# Designing a minibinder for a PRC-barrel domain protein

The target is a PRC-barrel domain containing protein from Streptomycetaceae.

Target sequence: MDLTGFKVEASDGSIGKVDKHSDDVGAAYIVVDTGVWIFGKQVLLPVGVISSIDIAERKIYIGRTKDEIKGSPEFDKDKHAGDAGYHEQVSGYYADPRI

Starting minibinder: SDEEVDEFMEMLEIDFKLNPIIALVAIRNFVIYLGRKYGMSRKEVFKLIQEMIKLARKFKKALKKKDKKEMKKVKKEMKKVLKEAIKKKNQ

This is the structural model for those sequences.
Amino acid sequence: MDLTGFKVEASDGSIGKVDKHSDDVGAAYIVVDTGVWIFGKQVLLPVGVISSIDIAERKIYIGRTKDEIKGSPEFDKDKHAGDAGYHEQVSGYYADPRI
Amino acid sequence: SDEEVDEFMEMLEIDFKLNPIIALVAIRNFVIYLGRKYGMSRKEVFKLIQEMIKLARKFKKALKKKDKKEMKKVKKEMKKVLKEAIKKKNQ
């Protein structure tokens, strides 16, 4: 099943919808289109910060606050999606194991 | 218990066929659950998650190749890792 379009909820509010996702070996992640929240920006979330997925409601819950997600290393979709250095930077920021 | 591990592994295979991300989240949540239930430290939980994720990658590769023998082998290894972690805390 495709997770694109699932609503993404931080611990303290909505942050947007899934734009794309990857389960590549060593770096599973989702990319969230934040809409008006971080105007015109996307954020990359490693799967390790996902607390749960509700298939019936089409929602993904993140075990982090909006402020913590907003402070994560800025995602550039043209440079970063396949960049191991960026993924390491994000993993370090969240202090979570890469999945 | 051994029964809850066996039940988890059955559900995990279903989750992998739906979407590997769902399966990865299920693994993390189950290991955290075991950690709380059996008194594992944060370091022990982290290490067990890493071991399970390594095996999950092997399972994903086997699933993609439709290699049923390798799928069974990896599934058995995953059960063993979880059961051994529980047994270690019950001593």

All structures and binding outcomes here are computed predictions, and none has been measured.

## The target's two ends and its D23 loop

Q: True or false: in trial 1, the binder with P20→S/F46→L/I53→T is predicted to bind less tightly than the starting design.

A: False; it is predicted to bind more tightly, and becomes the working design. In binder helix 2, S20 keeps proline's contact with target D23 and adds a hydrogen bond to its backbone. In helix 3, L46 reaches target I99 as well as P97, while T53 gives up I99 and only grazes target V25. Binder N19 also gains a hydrogen bond to target H21. The added bonds and leucine's fit may help, but no substitution is tested alone.

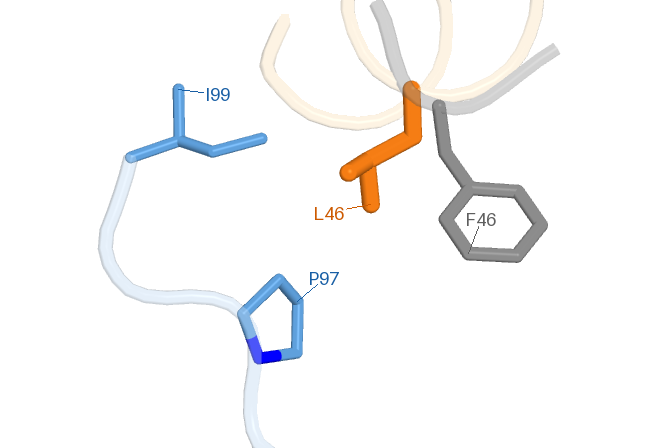
F46→L beside target P97 and I99, with the old side chain gray, the new one orange and target residues blue. Each close-up shows one of several predicted models, with close polar atoms joined by dashes; only those that persist from model to model count as bonds in the text.

Q: Up, down or flat in trial 2: predicted binding after N19→S/R57→K/L63→I?

A: Flat, so the working design stays. The binder's loop residue N19 hydrogen-bonds to target H21 and the M1 backbone and rests on L3; the shorter serine only brushes that area. Binder S20 gains a backbone hydrogen bond to target D23, which may compensate. K57 lies against target V25 as arginine does, and position 63 makes no lasting contact.

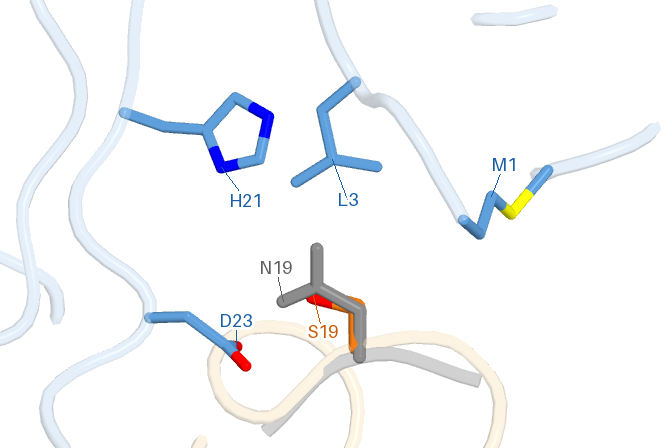
N19→S with target M1, L3, H21 and D23.

Q: In trial 3, does I22→V/I49→P/A56→S improve the modelled fit to the target?

A: No, predicted binding worsens. Binder I22, in helix 2, spans the hydrophobic target residues L3, I53 and I55, whereas valine, one carbon smaller, reaches only I53. Binder N19 also loses its bond to target H21. Positions 49 and 56 have little or no contact, but proline could disturb helix 3, so the smaller side chain at 22 is only one possible cause.

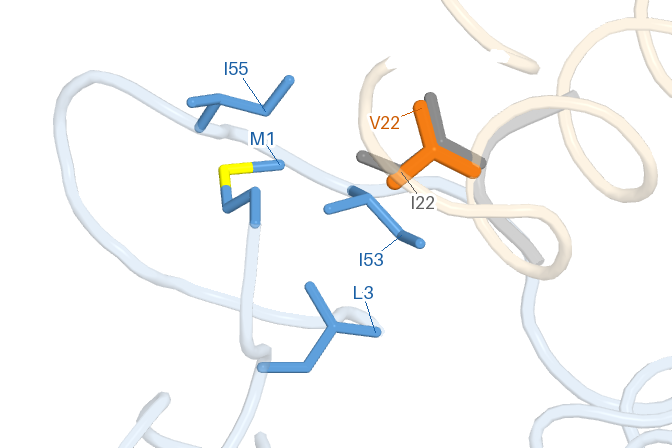
I22→V with target M1, L3, I53 and I55.

## The face of binder helix 2

Q: Before trial 4's L18→H/R28→L/R42→V goes on an order sheet, is it expected to hurt binding?

A: Yes, predicted binding suffers badly, and no reliable complex emerges. In the working design, L18 in helix 1 lies against target M1, R28 in helix 2 hydrogen-bonds to the target I50 backbone, and R42 grazes the target's tail. Leucine's side chain cannot donate a hydrogen bond, a plausible cost, though there are no dependable new contacts to check.

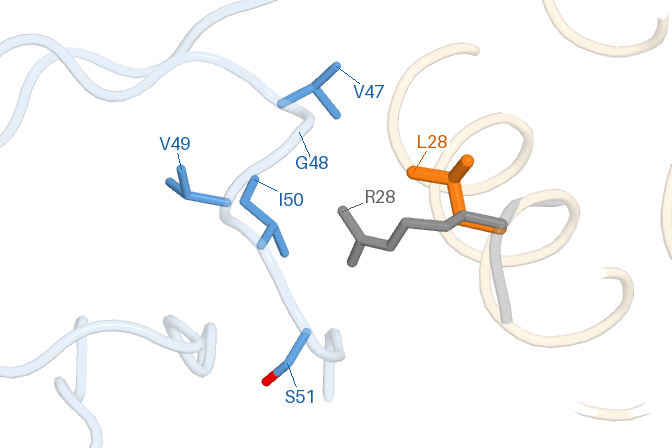
R28→L, laid onto the working design's pose, with target V47, G48, V49, I50 and S51.

Q: In trial 5, does I21→L/V45→M/I49→L/K60→H compromise predicted binding?

A: Yes, it is predicted to be weaker. Binder L21 keeps target L3, H21 and V47 but exchanges D23 for A28. M45 still meets target I99, and L49 just reaches it. The clearest chemical change is in helix 3, where K60 forms a salt bridge with target D23. Histidine, shorter and mostly uncharged, bonds to that residue's backbone instead, so the lost charge pair may contribute.

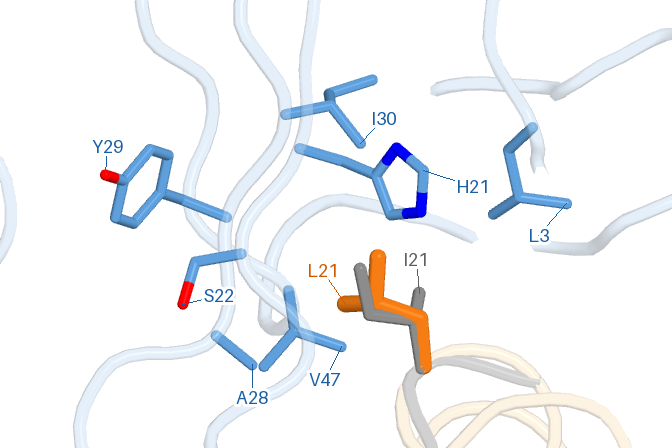
I21→L amid target L3, H21, S22, A28, Y29, I30 and V47.

Q: Could trial 6's L24→F/R42→M/A56→I/K60→L give the binder a tighter modelled hold?

A: No, the predicted hold is looser. Binder L60 touches target D23 but cannot pair with its charge. The bulkier F24 keeps target V47 and shifts from V25 to A28, while binder I56, R57 and L60 are all off target V25 too. M42 only skims target P97. Losing both the salt bridge and the cover over target V25 may explain the decline.

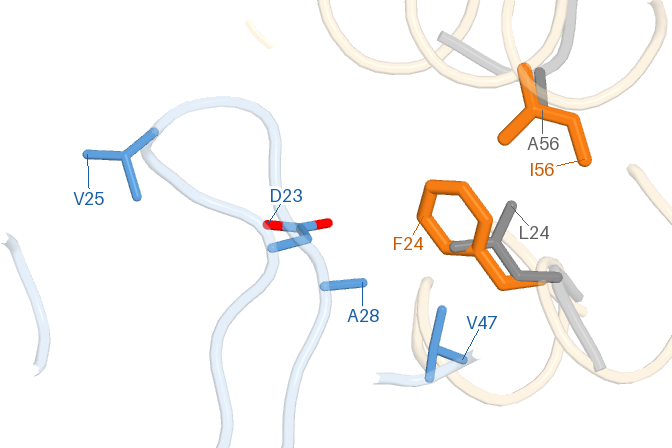
L24→F and A56→I near target D23, V25, A28 and V47.

Q: True or false: trial 7's N19→P/V25→F/R28→L variant is predicted to bind less tightly than the working design.

A: True, by a wide margin, and its placement on the target is uncertain. Binder V25 normally nestles against target I50 and I53, where a phenyl ring may not fit. Proline at 19 and leucine at 28 also remove side chains that hydrogen-bond to the target. Any of these could matter.

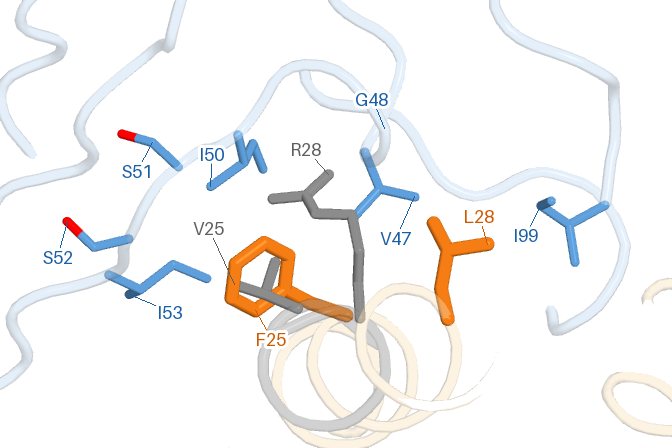
V25→F and R28→L with target V47, G48, I50, S51, S52, I53 and I99.

Q: Up, down or flat in trial 8: expected binding after L18→V/I21→R/R28→Y?

A: Sharply down, with no trustworthy predicted arrangement. Binder I21 sits among target L3, H21, D23 and V47, a partly hydrophobic site that may not accommodate a long, charged arginine. Valine shortens the side chain resting on target M1, and tyrosine replaces the arginine bonded to the target I50 backbone. All three variants lacking R28 so far lose a defined pose, though each has other changes.

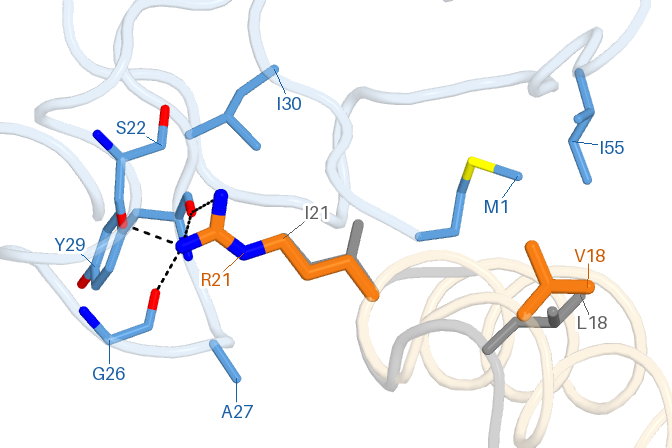
I21→R and L18→V with target M1, S22, G26, A27, Y29, I30 and I55.

Q: Does N19→Q/I22→A/T53→Y improve the modelled complementarity in trial 9?

A: No, predicted binding worsens greatly. Binder Q19 keeps the contacts with target M1 and L3, though not H21, and Y53 grazes target V25 as threonine does. A22, however, leaves target L3 and I55 and hardly reaches I53. With trial 3, this suggests that the patch needs a full-sized hydrophobic side chain. Binder V45 also loses target I99, and K60 its salt bridge.

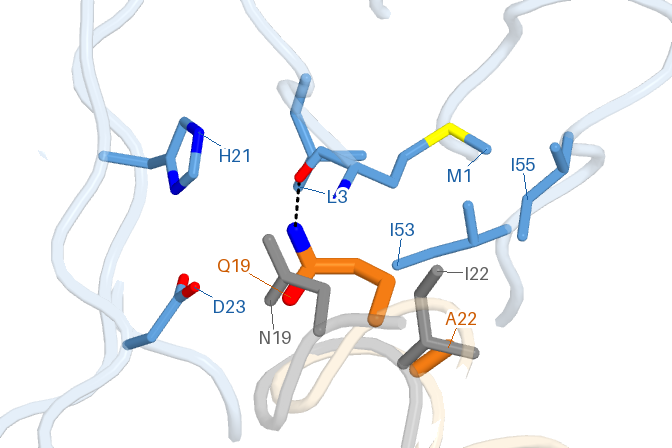
N19→Q and I22→A with target M1, L3, H21, D23, I53 and I55.

## The rim, from the target's tail to its N-terminus

Q: Before trial 10's E4→A/R42→K/R57→K/L82→M is ordered, is it expected to hurt binding?

A: No, it is predicted to help, and becomes the working design. Where binder R42 in helix 3 only grazes target P97 and I99, lysine settles against both and forms a salt bridge with D96. K57 keeps target V25, positions 4 and 82 make no lasting contact, and N19 loses its bond to target H21. Lysine's reach at 42 is the likeliest explanation, although it is not isolated.

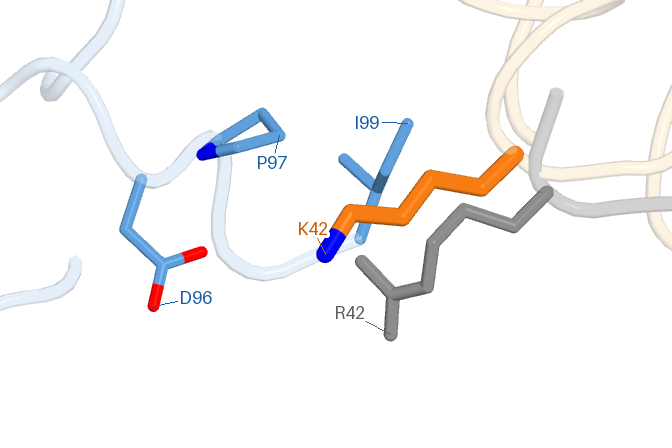
R42→K beside target D96, P97 and I99.

Q: Does R36→K/V45→I/M71→I compromise predicted binding in trial 11?

A: It doesn't; predicted binding strengthens, and this becomes the working design. Binder I45 rests on target I99 as valine does, with an extra carbon that may fill the space better. K36, in helix 2, now brushes target I99, while position 71 stays out of contact. These small shifts do not clearly explain the gain. In this model K42 keeps target I99 without the D96 salt bridge, and R28 bonds to the target P97 backbone.

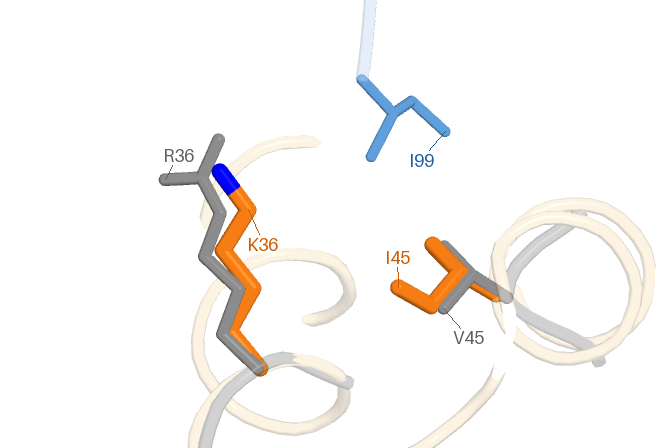
V45→I and R36→K near target I99.

Q: Could N19→S/Q50→R/L63→I tighten the modelled hold in trial 12?

A: No, the predicted hold is similar, and the working design stays. Binder S19 again gives up the hydrogen bond to target M1 and firm contact with L3, while positions 50 and 63 make no steady contact. Two neutral results with serine suggest that asparagine's contacts here are dispensable.

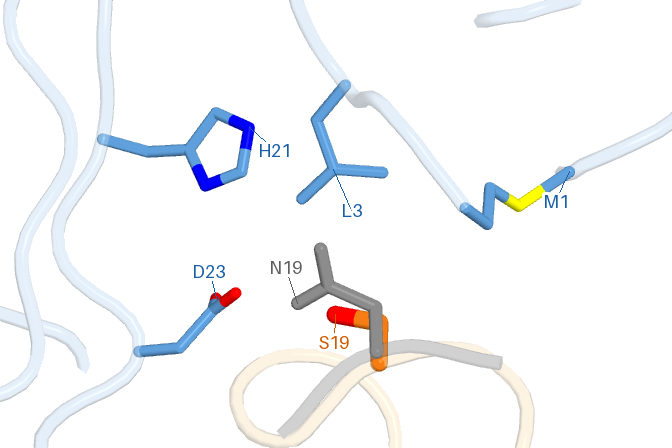
N19→S near target M1, L3, H21 and D23.

Q: True or false: trial 13's R28→H/K42→H/K60→R variant is predicted to bind less tightly than the working design.

A: True, and much less tightly. Binder H28 lies on target G48 without arginine's bond to the P97 backbone, perhaps for lack of reach. R60 keeps target V25 but loses both the salt bridge and the backbone bond with D23, so positive charge alone seems insufficient. Binder I22 also slips off target L3. H42 adds a bond to the target I99 backbone and I21 picks up V47, apparently too little to compensate.

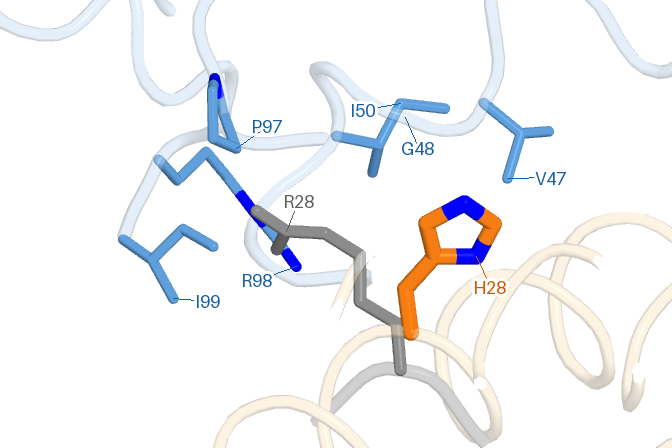
R28→H with target V47, G48, I50, P97, R98 and I99.

Q: Up, down or flat in trial 14: predicted binding after F16→Y/K42→Y/K57→M?

A: Far down. Binder Y42 still meets target I99 and M57 still meets target V25, while Y16 and L24 lose their contact with that valine. These modest changes do not account for so large a drop. Removing two lysines might weaken attraction to this acidic target.

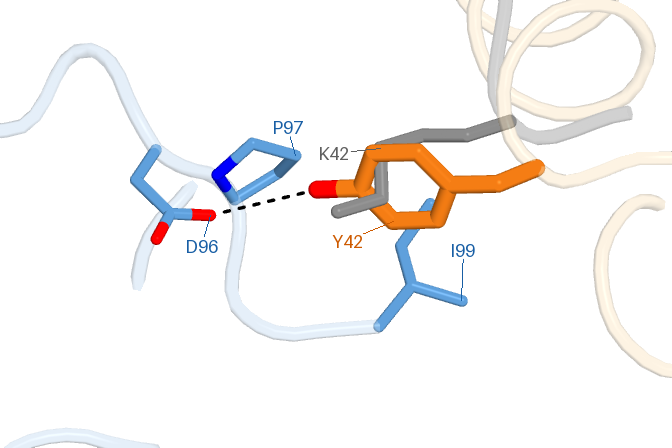
K42→Y beside target D96, P97 and I99.

## The patch around target I50 and I53

Q: In trial 15, does F16→M/V25→I/L46→Y improve the modelled fit?

A: No, predicted binding is much worse. Binder I25 adds target V47 to valine's contacts with I50 and I53, but binder I22 loses target L3 and I53. R28 moves from target P97 to the I50 and S51 backbones, Y46 also loses P97, and M16 changes little. Extra bulk at 25 may displace helix 2, though the tyrosine could contribute.

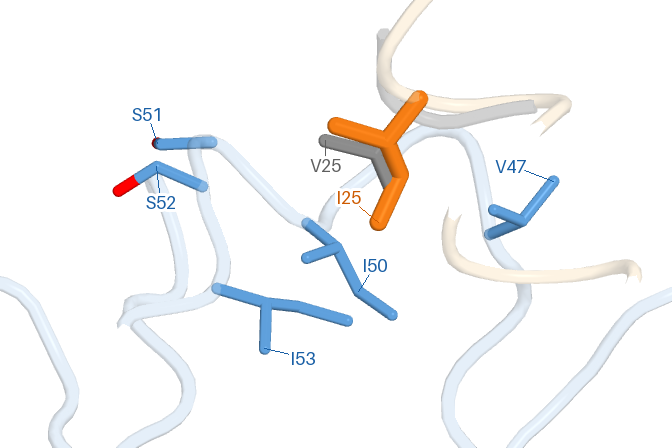
V25→I with target V47, I50, S51, S52 and I53.

Q: If trial 16's N19→T/V25→Y/N29→H were ordered, would it be expected to hurt binding?

A: Yes, predicted binding suffers heavily. Binder Y25 extends to target S52, H29 moves its hydrogen bond from the target S51 backbone to I50, and T19 keeps only a nonbonded contact with target M1. Binder F16, L18 and I21 gain contacts, yet I22 again loses target L3 and I53, and R28 loses P97. A larger residue at 25 may be prying its neighbours away.

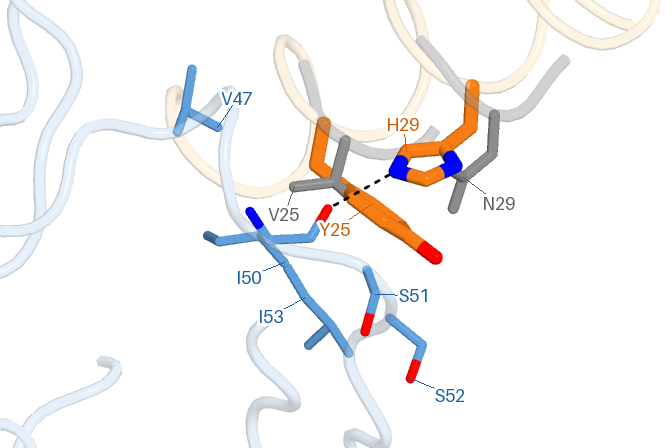
V25→Y and N29→H with target V47, I50, S51, S52 and I53.

Q: Does L24→M/V25→L/I45→L compromise predicted binding in trial 17?

A: Yes, it is predicted to be far weaker. Binder L25 adds target V47 and S52, M24 trades target V47 for A28, and L45 keeps target I99. R28 swaps its bond to target P97 for a salt bridge with D96, and I22 once more leaves target L3 and I53. Three different enlargements at 25 share this loss, suggesting that valine's small size lets I22 seat properly.

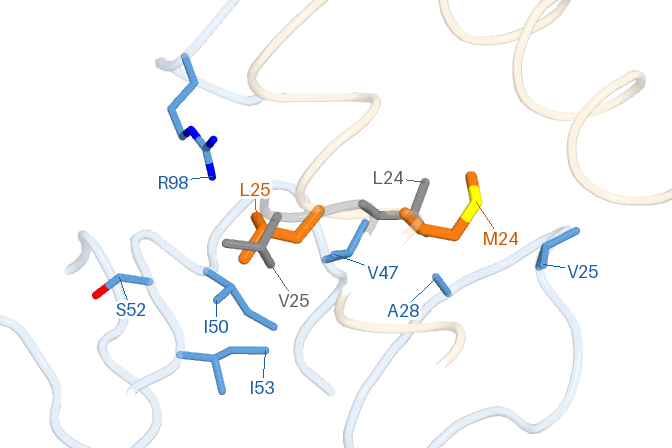
V25→L and L24→M with target V25, A28, V47, I50, S52, I53 and R98.

## What the target wants from a binder

The best design comes from trial 11, carries the substitutions of trials 1, 10 and 11, and is predicted to bind far better than the starting design, with a confidently modelled interface.

Final sequence: SDEAVDEFMEMLEIDFKLNSIIALVAIRNFVIYLGKKYGMSKKEILKLIQEMTKLAKKFKKALKKKDKKEIKKVKKEMKKVMKEAIKKKNQ

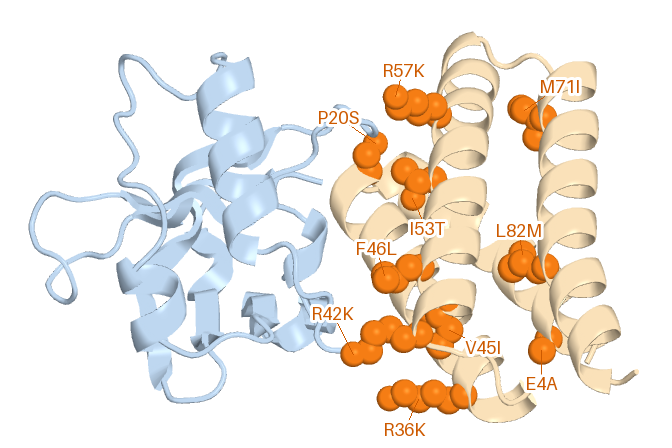
The whole final complex, with the target pale blue, the binder pale orange and side chains that differ from the start as orange spheres.

The predictions favor a closely fitted hydrophobic face on binder helix 2: I21 against target L3 and H21, I22 across target L3, I53 and I55, L24 on target V25 and V47, and a small valine at 25 against target I50 and I53. The target's tail suits aliphatic side chains, with binder I32, I45, L46 and the stem of K42 around target I99.

Around these, the predictions favor binder R28 and N29 hydrogen-bonding to the target backbone, and K60 pairing with target D23, with S20 nearby. Binder position 19 accepts asparagine or serine.

Since substitutions are always tested in groups, the cautions are inferences. The predictions argue against shrinking binder I22, enlarging V25, replacing R28 or K60, or placing rings at 42. Extra contacts at one position appear to be a poor trade when they unseat its neighbours.